How do you grip a surface where greasy side chains and charges sit side by side? That was the problem posed by this site on sucrase ferredoxin from Actinomycetota, a mostly helical patch where leucines, alanines, a proline, a valine and a methionine lie among three acidic residues and an arginine. Everything you will hear about structures and binding was computed, and none of it was measured.

Here is the target: MSSSTCSSLARAHHEPLAGTASQAIGYLLIEQPGSWGRHALTESALALDLGARLEDAGEAAGVKVLLTRRPGPHPGVELTRREVVLAHTGPTPWMEVCQLTPPELAVLDPAACAAPVPPGLGTTVTRPRWLVCTHAKRDRCCASLGRPVADTLGALHAEETWETSHLGGHRFAGTMLVLPEGLVYGNLDVATAMEVVTGHLAGQVTVDHLRGRSHLSPLAQVAEVAARRQLGVDRIDGVEVTDQPLQGPEPDGGPVQVAVAAGGRQVQVSIRARRDRRPRPMSCDTEPEIPVLLEVLDLEVVG

And here is the starting design, a minibinder of 75 residues: MFRKTYEFEIGGQRLAMEFEFDPYEVDLLRLFRRVYAAVRQKAEANGLPDVPDDDVDLVAAKIFLNVYRLAQRLR

This is the structural model for those sequences.
């Protein structure tokens, strides 16, 4: 039995989740059933030139472009009309959904998702999206750990649940992105995914599985989670990172300070970057490397 | 309360368990956790105490969905 997947090794080393969400101010989600290949935007049934252009334009704007599909069987077909989601994950998040033909998608600018004002290209959606990574060809941990989550949430929350291509951080599979807030979760199983959904609908994050908010830097993500844990602040909108250094900490160097407002209090979170001495693969089937971890040294209420 | 036998494969064995549930149960997380525990207990009783959590999660999810769908039809 395989016990050496990247996810099992990360869990055995108790690698922290906080700070591991890939940074994105917005998301462009493009429905594409079927296999996604290793590089979804260029190896799926989506037209190659279109996928590459959207990915490049998205990267330039800080917008992550993902493929999505409904949970269940995935026959690979080129769609004549597909669901497209534009989402902004900044401090005032928004989400719009539209159905686009290929020519309409071809002229879509992913940078629209970076703007704090919705573009009016689709219908505003107030219900969340539960996006579970099941991208098998990218990483087998995402597929194997995400499948039961996607299938269960898909049955329970059919309109909101989608499978998504790679979210980053395969070693933290079962991963889920919640839009439009941009909350990224990891180490989910079916029970904890159901807890995340129930908590979110009640206005709360599930801190123990939170990797971070996608619009925040990794440093700010660590500070938010630390403040939430220390002060017991679970409300989705209950924490704000109010100041951080321009440069993150150097690996094995001195700590930096991040200012956080939470629960009516202002705190300073001291964080350093530390090399973990035990090499391990960062994705399944990759060579081991030394991870650099952000470590909270102290949290002090200022005032 | 409704009772049904669910067959599943885990740890290279084919097992069966009887599972009892209320078709009007609204706490679906509690229901899932009951299914999960039942699968784990049945595996342990049949000489499989060390089945990985992920394997139990997969089997429990399949059984849970069958239970959920049956409960919807019984309402």
């Amino acid at each position: 039995m395989s016990s050496s997947t990247c996810s099992s090794l990360a869990r055995a080393h108790h690698e922290p989740l906080a700070g591991t969400a890939s940074q994105a101010i917005g998301y462009l989600l493009i429905e594409q059933p079927g296999s996604w290949g290793r590089h979804a935007l260029t190896e799926s049934a989506l037209a190659l030139d279109l996928g590459a252009r959207l990915e490049d334009a998205g990267e330039a704007a800080g917008v992550k472009v993902l493929l999505t599909r409904r949970p269940g069987p995935h026959p690979g077909v080129e769609l004549t009309r597909r669901e497209v989601v534009l989402a902004h994950t900044g401090p005032t998040p928004w989400m719009e959904v539209c159905q686009l033909t290929p020519p309409e998608l071809a002229v879509l600018d992913p940078a629209a998702c970076a703007a704090p004002v919705p573009p009016g290209l689709g219908t505003t959606v107030t219900r969340p999206r539960w996006l579970v990574c099941t991208h098998a060809k990218r990483d087998r941990c995402c597929a194997s750990l995400g499948r039961p989550v996607a299938d269960t949430l898909g049955a329970l929350h059919a309109e909101e649940t989608w499978e998504t291509s790679h979210l980053g951080g395969h070693r933290f599979a079962g991963t889920m992105l919640v839009l439009p807030e941009g909350l990224v979760y990891g180490n989910l199983d079916v029970a904890t995914a159901m807890e995340v959904v129930t908590g979110h609908l009640a206005g709360q994050v599930t801190v123990d599985h939170l990797r971070g908010r996608s619009h925040l830097s990794p440093l700010a993500q660590v500070a938010e989670v630390a403040a939430r844990r220390q002060l017991g602040v679970d409300r989705i909108d209950g924490v704000e990172v109010t100041d951080q250094p321009l440069q993150g900490p150097e690996p094995d160097g001195g700590p930096v300070q991040v200012a956080v407002a939470a629960g009516g209090r202002q705190v300073q979170v001291s964080i350093r970057a530390r090399r973990d001495r035990r090499p391990r693969p960062m994705s399944c089937d990759t060579e081991p490397e030394i991870p650099v971890l952000l470590e909270v040294l102290d949290l002090e209420v200022v005032g | 309360m409704f009772r049904k036998t669910y067959e599943f494969e885990i740890g290279g064995q084919r097992l069966a368990m009887e599972f009892e549930f209320d078709p009007y149960e609204v706490d679906l997380l509690r229901l899932f956790r009951r299914v999960y525990a039942a699968v784990r207990q049945k595996a342990e009783a049949n000489g499989l105490p060390d089945v990985p959590d992920d394997d139990v999660d997969l089997v429990a999810a399949k059984i849970f969905l069958n239970v959920y769908r049956l409960a919807q039809r019984l309402r």

Two binder helices met the target. On the first, Leu28 lay against target Leu156, Leu29 and Phe32 covered the area around target Ala191 and Met194, and Arg33 formed a salt bridge with target Glu195. The second ran from Asp54, paired with target Arg11, past target Pro148 and Thr152 to Tyr68, which rested on target Leu156. I will compare each trial with the baseline, meaning the best design up to that point.

The first trial swapped binder Leu29 to Ala and Tyr68 to Ser, and there was reason to expect much weaker binding. Ala29 still reached target Ala191 and Glu195 but lost Met194, while Ser68 let go of target Leu156. Binder Leu28 also left Leu156, and Asp54 traded its salt bridge for a hydrogen bond to target Ser144. Lost nonpolar cover probably hurt, though neither swap can be blamed alone.

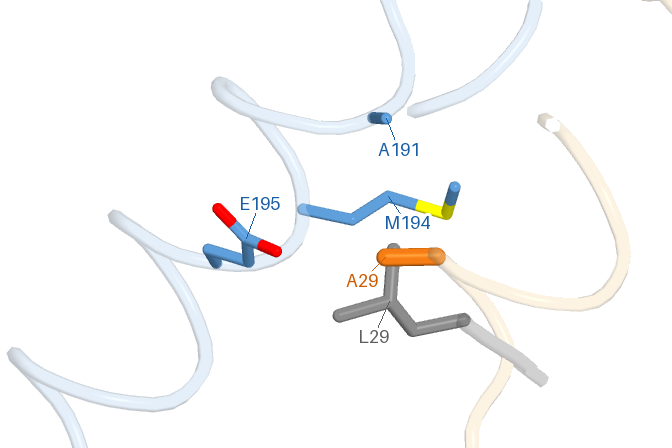
Binder Leu29 to Ala, with the old side chain gray, the new one orange, and target Ala191, Met194 and Glu195 blue. These views use one predicted model apiece and draw its polar contacts as dashes; the description keeps to bonds found in a majority of the models.

For binder Tyr36 to Phe, the computed binding call was a loss. Neither ring made steady contact with the target from this spot on the first helix, although binder Asp57 stopped touching target Asp189. The contacts did not explain why removing a hydroxyl mattered.

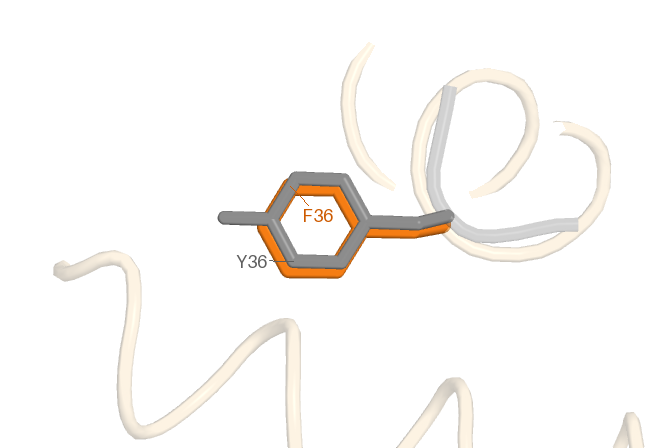
Binder Tyr36 to Phe, with no target residue near enough to draw.

As a result of swapping binder Phe32 to Val and Leu65 to Thr, a great deal of predicted affinity was lost. Phe32 had covered target Val190, Ala191 and Met194, and Leu65 had met target Asp151 and Thr152. With smaller side chains on both helices, the binder could not be placed reliably, perhaps because too little nonpolar surface remained.

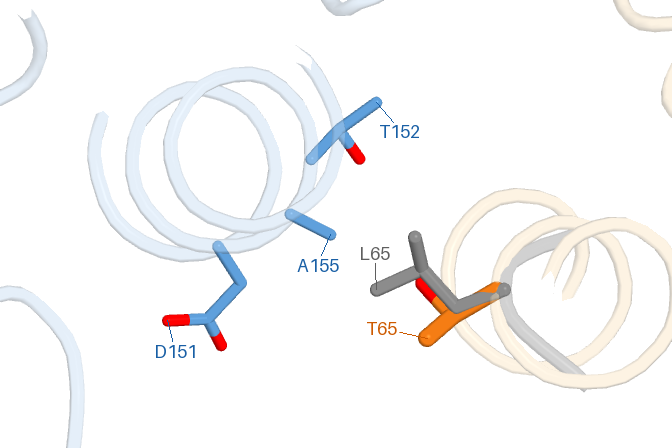
Binder Leu65 to Thr, laid onto the earlier design's pose beside target Asp151, Thr152 and Ala155.

Modeling suggested that, upon swapping Phe32 to Met and Tyr68 to Ile, the binder lost much of its affinity. No convincing bound arrangement emerged. Both replacements were hydrophobic, so I suspect that greasiness alone could not replace a broad ring at one or both positions.

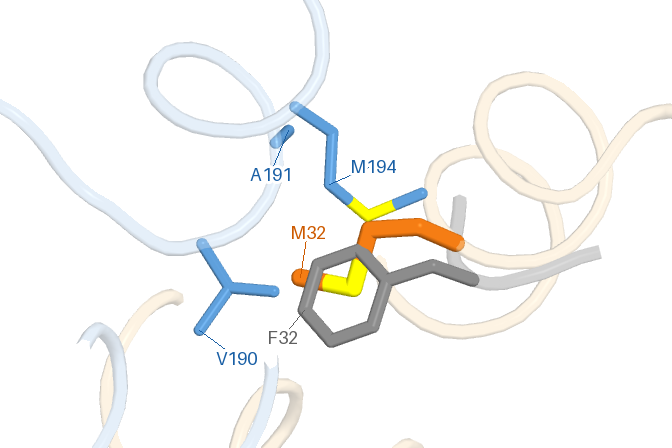
Binder Phe32 to Met, with target Val190, Ala191 and Met194.

Versus the baseline, still the starting design, the binder with Phe2 to Val and Leu28 to Gln was predicted to bind more strongly. Position 2, on the first strand, had no steady target contact before or after, and Gln28 touched target Leu156 as leucine had. Binder Tyr68 picked up target Ala155, while Leu65 lost target Thr152. These small shifts offered no clear explanation, but both swaps went into the baseline.

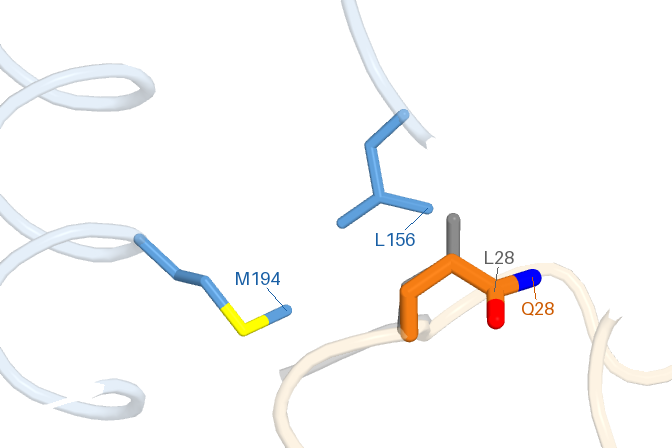
Binder Leu28 to Gln, with target Leu156 and Met194.

Next came binder Leu65 to Ile, and there was reason to expect stronger binding. Leucine had by then touched only target Asp151, whereas isoleucine reached Asp151, Thr152 and Ala155. The two are isomers, so branching closer to the backbone apparently fitted this stretch of target helix better. Ile65 was carried forward.

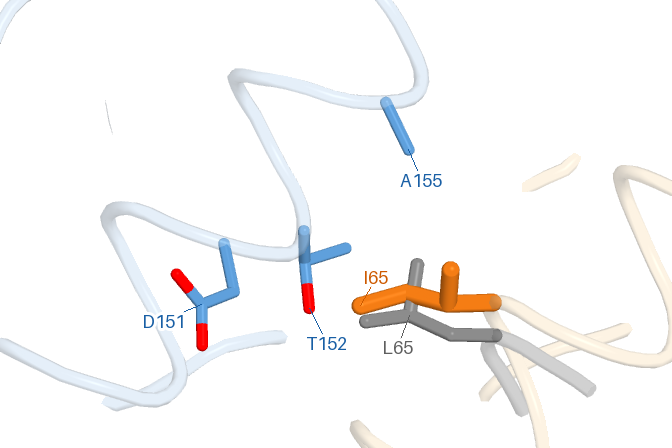
Binder Leu65 to Ile, with target Asp151, Thr152 and Ala155.

For binder Gln28 to Leu, the predicted binding call was no change. The restored leucine only grazed target Leu156 and Met194, and binder Tyr68 lost target Ala155. This hinted that Val2 lay behind the earlier paired gain, although Ile65 had arrived in between. The baseline kept Gln28.

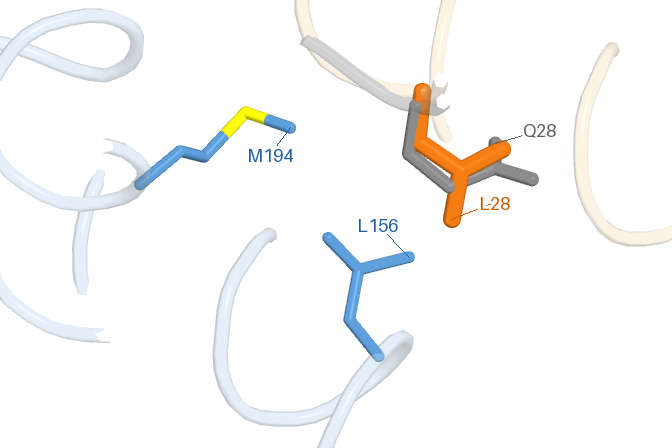
Binder Gln28 to Leu, with target Leu156 and Met194.

With the swap of binder Asp57 to Val, predicted affinity fell sharply. The aspartate, on the second helix, had sat near the like charge of target Asp189, but it had also touched target Val190 and hydrogen bonded to its backbone. Valine met only target Pro148, and the bridge from binder Asp54 to target Arg11 disappeared. Those polar links seemed to outweigh any relief from repulsion.

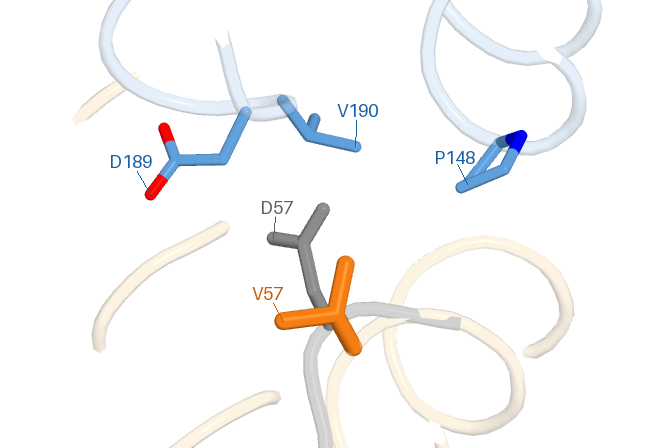
Binder Asp57 to Val, with target Pro148, Asp189 and Val190.

Modeling suggested that Tyr68 to Trp cost the binder a large share of its affinity. Tyrosine had lain across target Ala155 and Leu156, and tryptophan kept only Leu156. The bulkier ring may have fitted poorly, though that modest contact change hardly explained so large a drop.

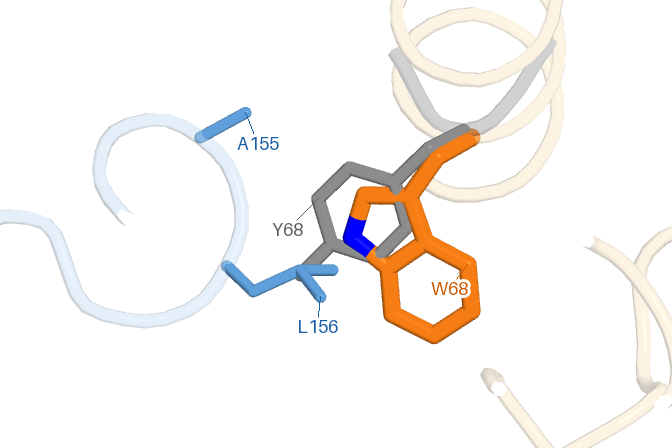
Binder Tyr68 to Trp, with target Ala155 and Leu156.

Against the baseline, the binder with Phe32 to Lys and Ile65 to Gln was predicted to be far weaker. Its position on the target became uncertain. Offering a charge to target Val190, Ala191 and Met194, and an amide where isoleucine had fitted, plausibly made both positions costly to take out of water.

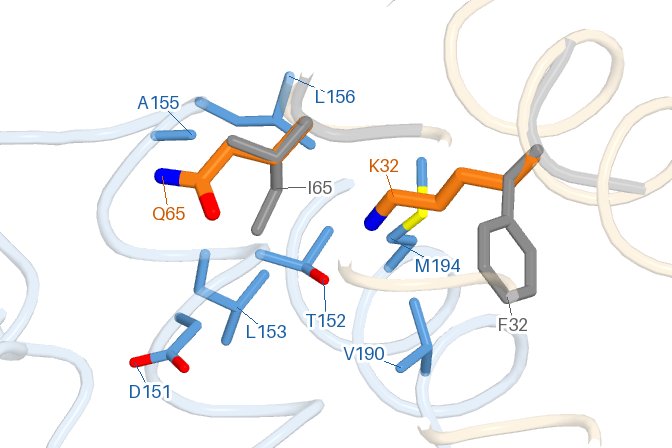
Binder Phe32 to Lys and Ile65 to Gln, laid onto the earlier design's pose near target Asp151, Thr152, Ala155, Val190 and Met194.

For binder Ile65 to Arg, there was reason to expect much weaker binding. You might imagine a salt bridge to target Asp151, but no dependable complex appeared. A long, charged chain presumably could not reproduce isoleucine's compact fit against target Thr152 and Ala155.

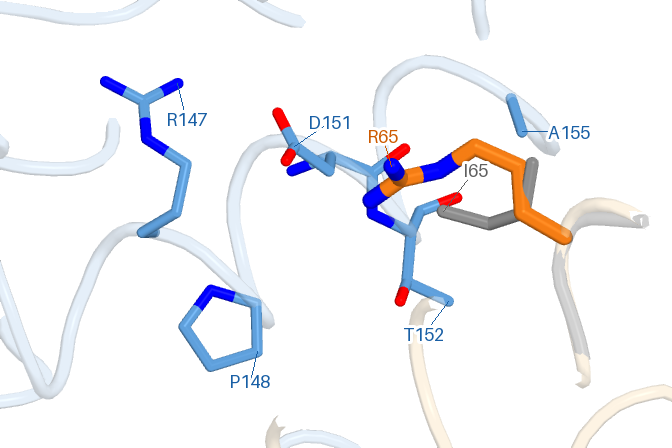
Binder Ile65 to Arg, laid onto the earlier design's pose near target Arg147, Pro148, Asp151, Thr152 and Ala155.

The computed binding call for binder Phe32 to Leu was a heavy loss. Here position 32 changed alone, and that was enough to leave the binding mode unresolved. Target Val190, Ala191 and Met194 seemed to need the flat face and reach of phenylalanine.

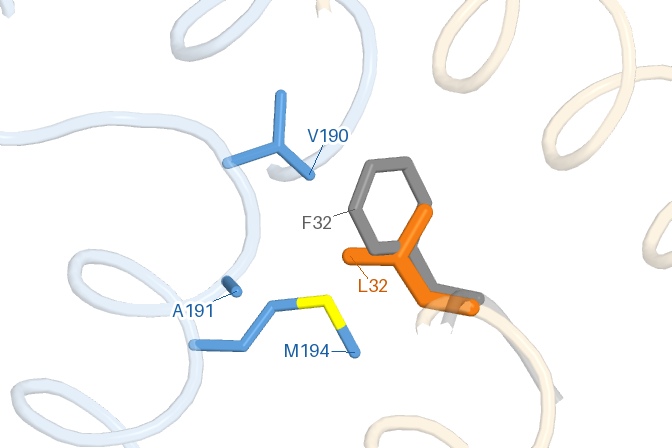
Binder Phe32 to Leu, with target Val190, Ala191 and Met194.

As a result of swapping binder Asp57 to Glu, modeled affinity was lost. Glutamate kept the hydrogen bond to target Val190, stayed near Asp189 and added Pro148. However, binder Phe32 lost target Ala191 and Met194, and the Asp54 salt bridge broke. The extra methylene may have preserved the hydrogen bond only by nudging the binder out of place.

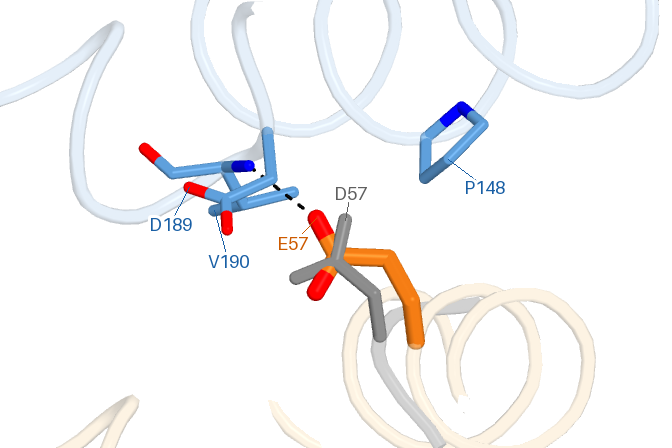
Binder Asp57 to Glu, with target Pro148, Asp189 and Val190.

Upon swapping Leu58 to Pro and Ile65 to Ala, modeling suggested, the binder lost a great deal of affinity. Pro58 touched target Pro148 as leucine had, but Ala65 held none of isoleucine's contacts. Proline also lacks the backbone hydrogen that a helix uses, so either swap could have done the damage.

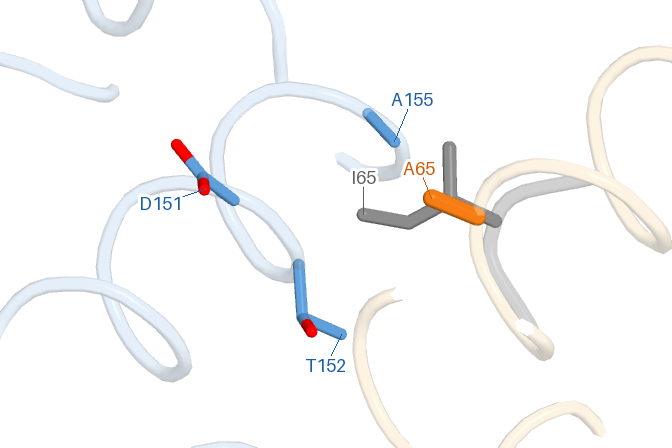
Binder Ile65 to Ala, with target Asp151, Thr152 and Ala155.

Versus the baseline, the Leu58 to Ala variant was predicted to be the stronger binder. Alanine only brushed target Pro148, where leucine had rested, and binder Asp57 regained its packing against target Asp189. A small, helix-friendly residue may have let the second helix settle more comfortably, though the contacts alone did not establish that. This swap was kept.

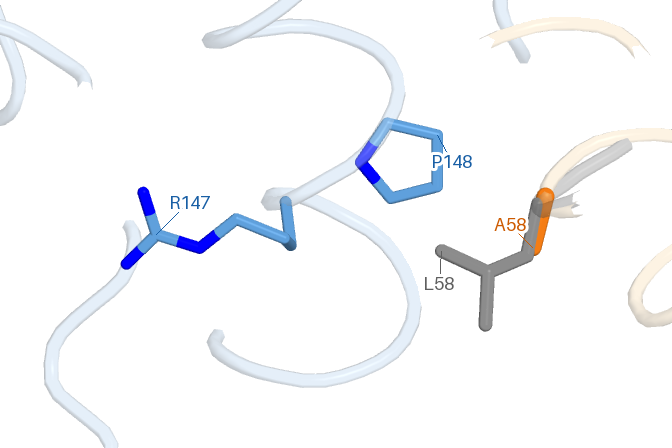
Binder Leu58 to Ala, with target Arg147 and Pro148.

That made the best design overall the one with Phe2 to Val, Leu28 to Gln, Leu58 to Ala and Leu65 to Ile. It was predicted to bind far better than the start, and its interface was modeled with confidence.

Here is its sequence: MVRKTYEFEIGGQRLAMEFEFDPYEVDQLRLFRRVYAAVRQKAEANGLPDVPDDDVDAVAAKIFINVYRLAQRLR

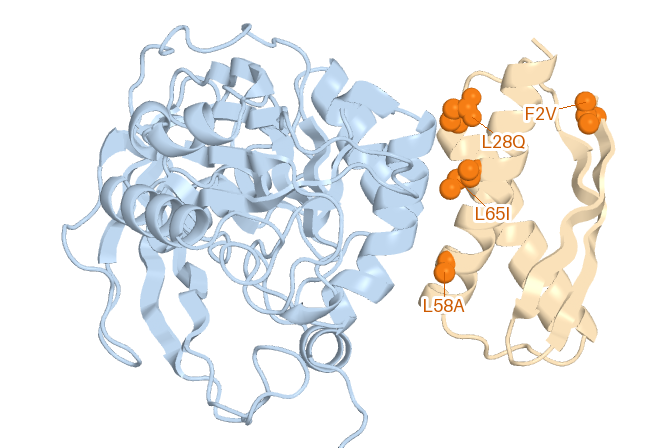
The whole final complex, with the target pale blue, the binder pale orange, and side chains that differ from the start as orange spheres.

So what did this target want? On the binder's first helix, the predictions favored phenylalanine at 32 against target Val190, Ala191 and Met194. On the second, they favored compact, branched isoleucine at 65 against target Asp151, Thr152 and Ala155, tyrosine at 68 over target Ala155 and Leu156, and a short aspartate at 57 bonded to the backbone of target Val190. They preferred alanine at binder position 58, accepted glutamine or leucine at 28, and possibly favored valine at 2.

Around these, the best design kept the nonpolar contacts of Leu29, Ala61 and Phe64 and the salt bridges of Arg33 and Asp54, none of which was tested alone. The predictions argued against smaller or polar residues at 32 and 65, tryptophan at 68, removing or lengthening the acid at 57, dropping the Tyr36 hydroxyl, and perhaps proline within the second helix. Above all they favored a close match of shape, since even swaps within one chemical family changed the outcome.